# Reading a minibinder's interface with a DjlA domain protein

We begin with an 84-residue minibinder of three helices. In the model, its first two helices and its N-terminal loop lie against a mostly helical surface of the target, a co-chaperone DjlA N-terminal domain-containing protein from Alphaproteobacteria. All structures and binding effects here are computed, and only experiments could confirm them.

The target: MLQGPAAGETPDKECEKLAAAALMVEVAAHDGEVSRVERERILHLLEHRLGLSQEEALELFVEALAAQSEANHILGFTRRIKDHFDDAGRENILELMWEVVFADGKEDAYESNLMRRVAGLLYISDLRSGQIRKTVQVRHAD

The starting binder: NAEEDKIPYEELLRLIKRLFRRVVRFYRENIGKYPDRLEEMVKKFLEMVDVFMKLAAPSERKKMRKIKKKAKKKLLKLVKLMKQ

Structure prediction before any mutation:
């Protein structure tokens, strides 16, 4: 939302990245707070999976945190993802969320319920979401 | 140790200044157009500064509150001018 129109660029690309960042923040937040470990993991993912510089990643992370207080923000962000990503892209975003879940510990009941809700909103089956979860969980086991 | 978990003040200040300039640029490029959009941008900027203050060391937050106050005054003046 702080972005004005750029010459030759549409706002949709910026909204896509914000939606992904907001969903990662949502799964990481506990009582509105994100731990240092989870913050560093999200910033790393924003830099290396979304191709952002360190400054761009921090800016987007902060914007995502600020967006959490908005009513129905998850519905709005999942809608933008459905509108702009194919099946593989939507699965990739769910995978990013699982990477955050496993960053500093085991999945809790809140995270489990949120992941099922987001997967449903993104048209990803429980079976497929579970496969993605297992793949990520194995990577974090080492 | 809470202080080592915080982001350096100078990095946060650099980002605040960049965001502030972005809002001012929107005003300059769109004079007489989209006052509701400018007002929304100002609201979001102030919300982001609040998050930046939480990421800063507690000892730096008073300085950041002063910066927020000065920026808010200036940006709200621009919103008022754009609505006239």
């Amino acid at each position: 939302m702080l972005q004005g129109p750029a010459a030759g660029e549409t706002p949709d690309k910026e909204c896509e990245k914000l939606a992904a960042a907001a969903l990662m923040v949502e799964v990481a937040a506990h009582d509105g707070e994100v731990s240092r470990v989870e913050r560093e993991r999200i910033l790393h993912l924003l830099e290396h999976r979304l191709g952002l510089s360190q400054e761009e990643a921090l800016e987007l992370f902060v914007e995502a945190l600020a967006a959490q207080s908005e009513a129905n923000h998850i519905l709005g962000f999942t809608r933008r993802i459905k509108d702009h990503f194919d099946d593989a892209g939507r699965e990739n975003i769910l995978e990013l969320m699982w990477e955050v879940v496993f960053a500093d510990g085991k999945e809790d009941a809140y995270e489990s319920n949120l992941m099922r809700r987001v997967a449903g909103l993104l048209y990803i089956s429980d079976l497929r979401s579970g496969q993605i979860r297992k793949t990520v969980q194995v990577r974090h086991a080492d | 140790n809470a202080e080592e978990d915080k982001i350096p003040y100078e990095e946060l200040l650099r980002l605040i200044k960049r965001l502030f300039r972005r809002v001012v640029r929107f005003y300059r490029e769109n004079i007489g157009k989209y006052p509701d959009r400018l007002e929304e941008m100002v609201k979001k900027f102030l919300e982001m500064v609040d998050v930046f203050m939480k990421l800063a060391a507690p000892s730096e937050r008073k300085k950041m509150r002063k910066i927020k106050k000065k920026a808010k005054k200036k940006l709200l003046k621009l919103v008022k001018l754009m609505k006239q």

On the binder's first helix, Arg14, Arg18 and Arg22 face the target's Glu55 and Glu59. On its second, Met48, Val51 and Phe52 gather around target Val62. We compare each design with the parent sequence, meaning the best one so far.

## Lys44Ile and Met48Arg

With Lys44Ile and Met48Arg, the binder is predicted to bind much more weakly. In the parent sequence, Lys44 pairs with target Glu70, and Met48 rests against target Leu2, Val62 and Glu63. This design cannot be placed reliably on the target. Losing a salt bridge could hurt, as could pushing a charge into a greasy patch.

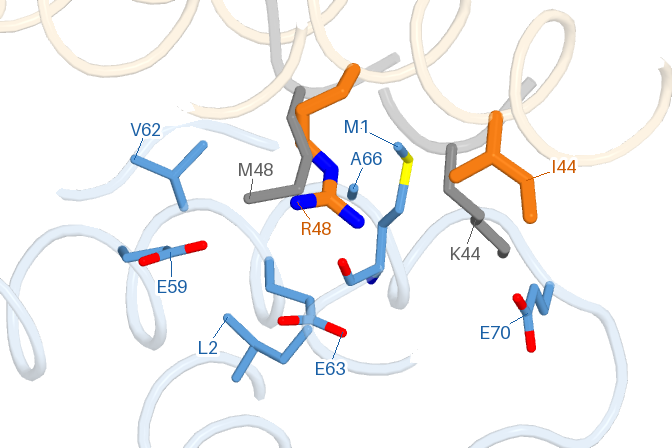
Lys44Ile and Met48Arg near target Leu2, Val62, Glu63 and Glu70, with old side chains gray, new ones orange and target residues blue. These views use one predicted model apiece and draw its polar contacts as dashes; some don't hold up in repeat predictions, and the text doesn't count them.

## Val23Phe and Lys44Leu

The predicted effect of Val23Phe with Lys44Leu is strongly negative. Binder Val23 only grazes target Leu2, and a ring may not fit there, while leucine at 44 cannot form a salt bridge. Without a trustworthy pose or separate edits, we cannot divide the blame.

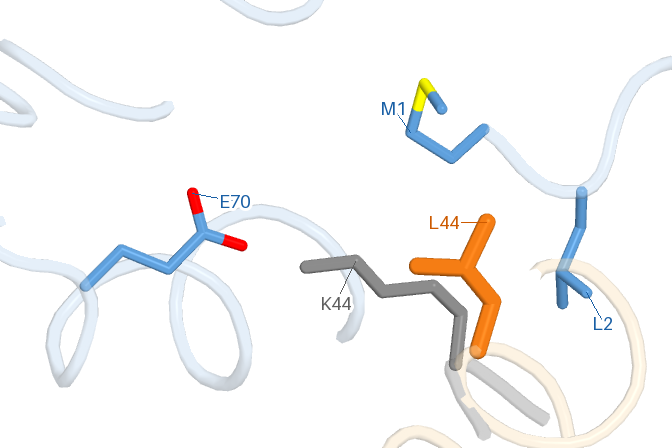
Lys44Leu, overlaid on the parent pose, near target Met1, Leu2 and Glu70.

## Arg22Pro

Arg22Pro is predicted to be very damaging. It removes a salt bridge to target Glu59, and no convincing complex emerges. Proline also lacks the backbone hydrogen that a helix uses for bonding, so it may distort the first helix.

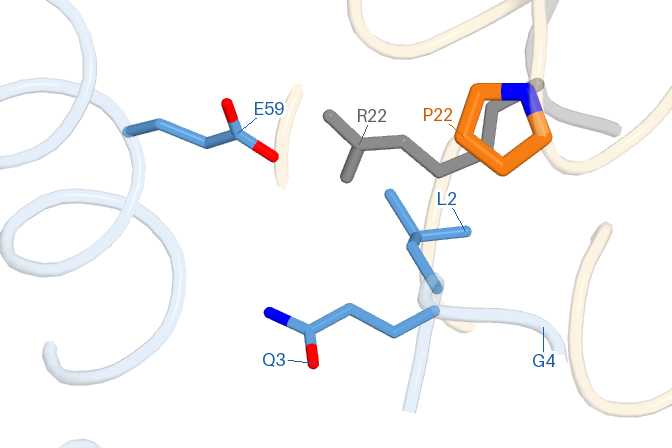
Arg22Pro, overlaid on the parent pose, with target Leu2, Gln3, Gly4 and Glu59.

## Lys6Ala and Glu40Arg

With Lys6Ala and Glu40Arg, the binder is predicted to bind much more tightly. The contacts do not explain this. Binder position 6, in the loop, has no lasting partner before or after, and position 40, on the second helix, merely loses a faint touch with target Met1. Arginine might suit the acidic target from a distance, but neither edit is tested alone. Both enter the parent sequence.

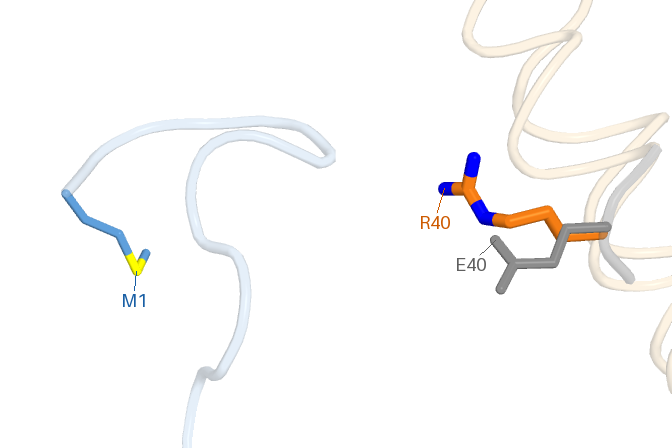
Glu40Arg, shown with target Met1.

## Arg14Gly

For Arg14Gly, the predicted effect is sharply negative. Binder Arg14 forms a salt bridge with target Glu55, and the glycine design finds no dependable pose. Glycine removes the charge and tends to loosen helices, so both may contribute.

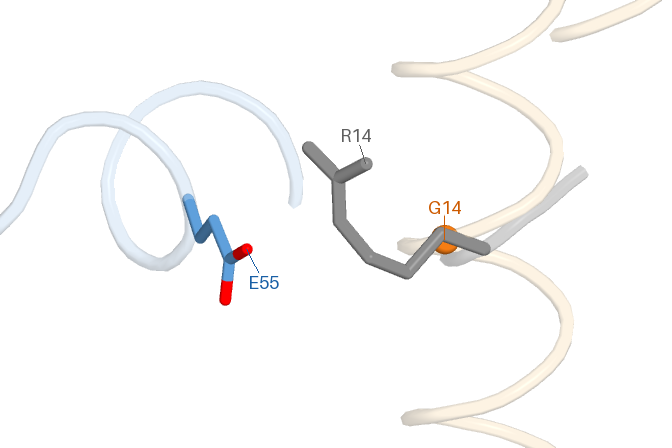
Arg14Gly beside target Glu55.

## Leu15Arg and Val51Ile

Together, Leu15Arg and Val51Ile are predicted to be severely damaging. In the parent sequence, Leu15 lies against target Glu55 and Leu58, while Val51 nestles among target Val62, Leu65 and Ala66. The new arrangement is uncertain. Arginine may spoil the first contact, or isoleucine's extra carbon may crowd the second.

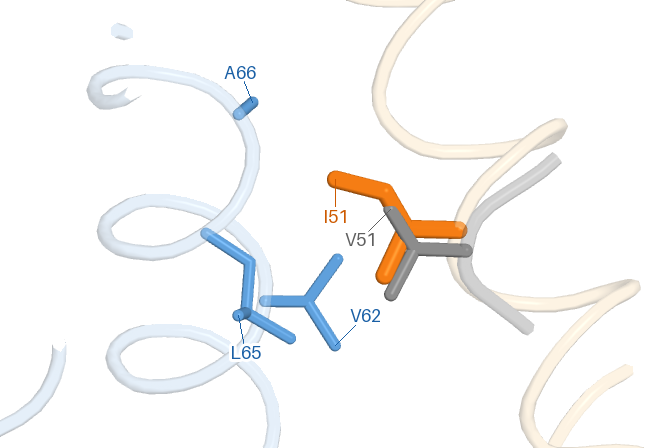
Val51Ile among target Val62, Leu65 and Ala66.

## Phe52Tyr

The Phe52Tyr design is predicted to bind far more weakly. Binder Phe52 presses against target Val62, and after adding just a hydroxyl we have no reliable complex. Perhaps that polar group would be buried without a hydrogen-bonding partner.

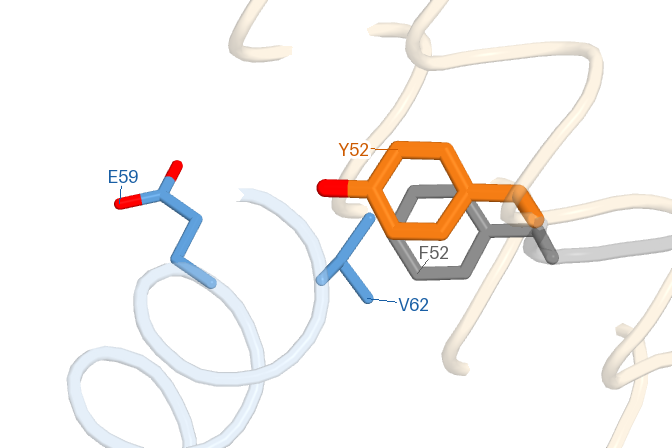
Phe52Tyr near target Glu59 and Val62.

## Glu11Phe

Glu11Phe has a negative predicted effect. On the first helix, the glutamate touches target Leu58; the phenylalanine keeps that contact and also reaches target Gln54 and Glu55. Notice that a broader contact need not be a better one. The ring may be a poor match for those polar neighbors.

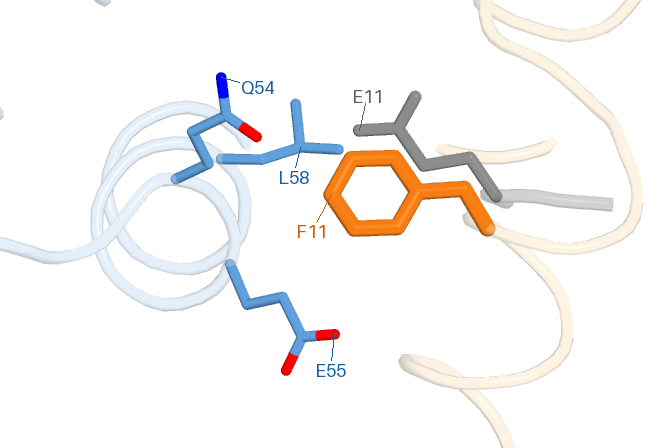
Glu11Phe with target Gln54, Glu55 and Leu58.

## Arg22Ile

Arg22Ile is predicted to be highly damaging. Isoleucine cannot pair with target Glu59 as arginine does, and the binder's placement becomes uncertain. The lost charge need not be the cause, since a greasy side chain branched near the backbone may itself sit badly here.

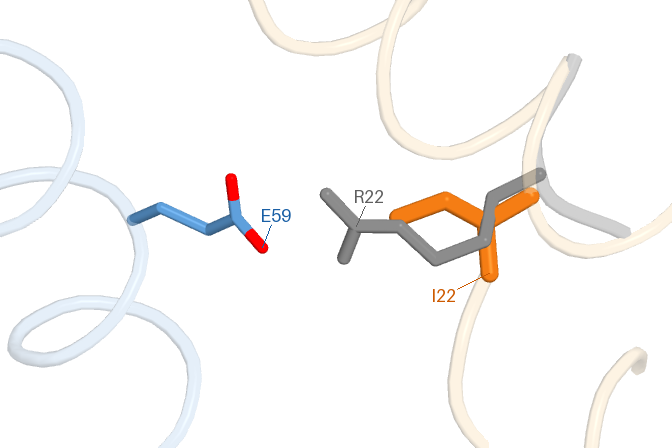
Arg22Ile, overlaid on the parent pose, beside target Glu59.

## Glu47Arg

For Glu47Arg, the predicted effect is strongly positive. Glu47, on the binder's second helix, sits close to target Glu70, one negative charge facing another. Arginine forms a salt bridge with that same residue, so the gain probably comes from turning repulsion into attraction. This edit joins Lys6Ala and Glu40Arg in the parent sequence.

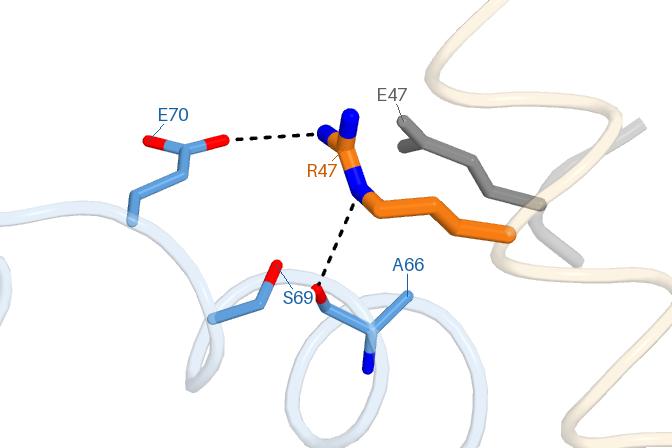
Glu47Arg near target Ala66, Ser69 and Glu70.

## Glu11Met and Val51Ser

With Glu11Met and Val51Ser, we get much weaker predicted binding. Methionine keeps the contact with target Leu58. Serine, however, retains only target Leu65, letting go of Val62 and Ala66. That lost nonpolar packing is the likelier cause, although the edits are not separated.

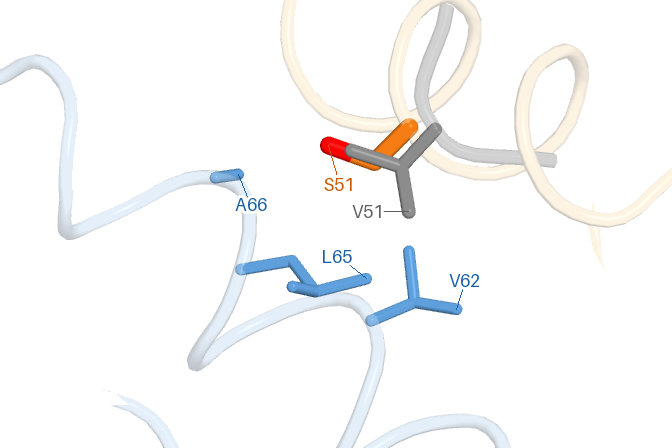
Val51Ser with target Val62, Leu65 and Ala66.

## Met48Ile and Val51Phe

Met48Ile with Val51Phe is predicted to be very damaging. Both original side chains meet target Val62, and their replacements yield no credible pose. A branched residue in place of flexible methionine, next to a much larger ring, may simply not fit.

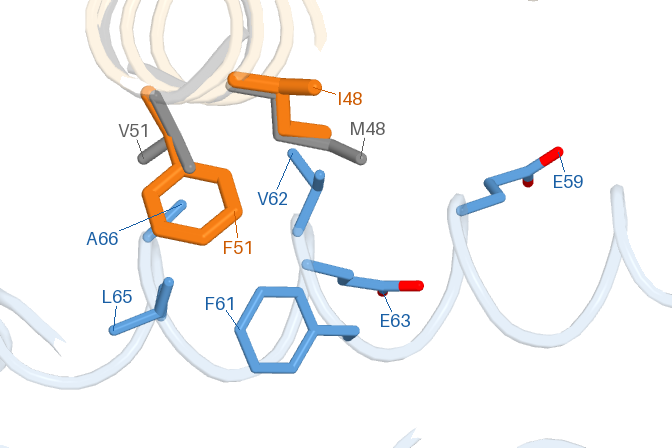
Met48Ile and Val51Phe, overlaid on the parent pose, near target Val62, Glu63, Leu65 and Ala66.

## Arg22Asp

Arg22Asp is predicted to be tolerated, with little change. Aspartate loses the bridge to target Glu59 and finds no stable partner, and binder Arg18 also loses its bridge to target Glu55. So the Arg22 bridge looks dispensable, and proline and isoleucine probably suffer for another reason, perhaps their effect on the helix. The parent sequence keeps arginine.

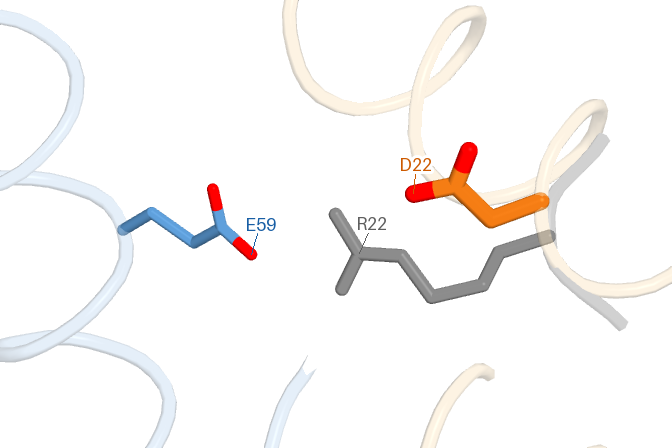
Arg22Asp, shown with target Glu59.

## Ala2Glu and Leu81Glu

The predicted effect of Ala2Glu with Leu81Glu is roughly neutral. These positions, in the binder's opening loop and third helix, make no persistent contact with the target in either form. Elsewhere, binder Leu55 slips away from target Phe61 at no evident cost. Neither edit is kept.

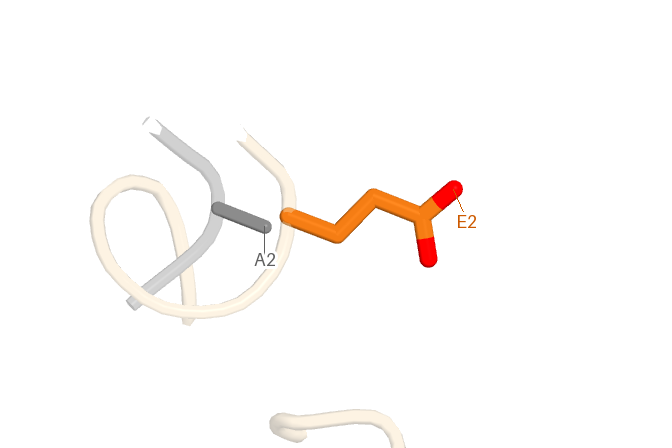
Ala2Glu, with no target residue near enough to draw.

## Met48Val

The Met48Val design is predicted to bind much more weakly. Methionine lies snugly against target Val62 and Glu63, whereas valine only brushes them and Ala66. Binder Lys44, which pairs with target Glu63 in the current parent sequence, loses that bridge and its packing there too. This single edit suggests that position 48 needs reach.

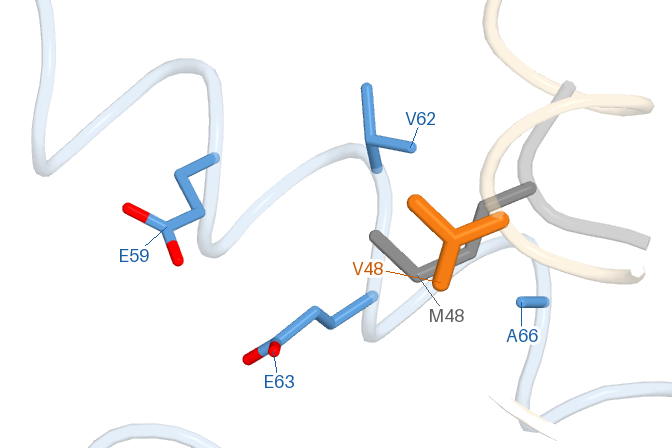
Met48Val near target Glu59, Val62, Glu63 and Ala66.

## Leu15Val and Ala71Asp

Leu15Val and Ala71Asp leave predicted binding about the same. Valine still meets target Glu55 and Leu58 and adds Glu59, while position 71, on the third helix, stays out of the interface. Binder Arg18 gains a hydrogen bond to the backbone of target Glu55, and binder Phe52 reaches target Leu58. These adjustments may offset the smaller side chain. The parent sequence stays as it is.

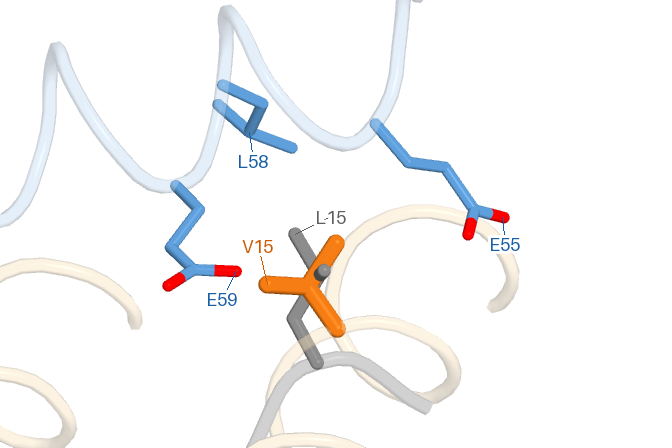
Leu15Val with target Glu55, Leu58 and Glu59.

## Lys6Ala, Glu40Arg and Glu47Arg together

The best design overall carries Lys6Ala, Glu40Arg and Glu47Arg. Its interface is modelled with confidence, and it is predicted to bind far more tightly than the starting binder.

Its sequence: NAEEDAIPYEELLRLIKRLFRRVVRFYRENIGKYPDRLERMVKKFLRMVDVFMKLAAPSERKKMRKIKKKAKKKLLKLVKLMKQ

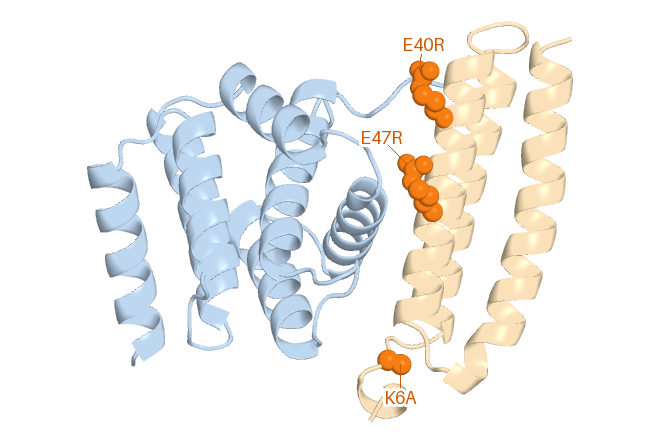
The whole complex, with the target pale blue, the binder pale orange, and the Lys6Ala, Glu40Arg and Glu47Arg side chains as orange spheres.

So what does this target want? The predictions favor a closely fitted nonpolar center around target Val62: a long, flexible methionine at binder position 48, phenylalanine at 52, and probably a compact valine at 51, although that position only changes alongside others. Nearby, leucine or valine at binder position 15 covers target Leu58. The loop adds binder Asp5 against target Arg36 and binder Ile7 against target Leu58, contacts that no edit tests.

Around that center, the predictions favor positive side chains facing the target's glutamates: binder Arg14 and Arg18 toward Glu55 and Glu59, Lys44 toward Glu63, and especially Arg47 toward Glu70. Binder position 22 accepts either charge, but not proline or isoleucine. The other things the predictions steer us away from are an acid at 47, glycine at 14, phenylalanine at 11, and shortening, crowding or adding polar groups to the side chains that surround target Val62.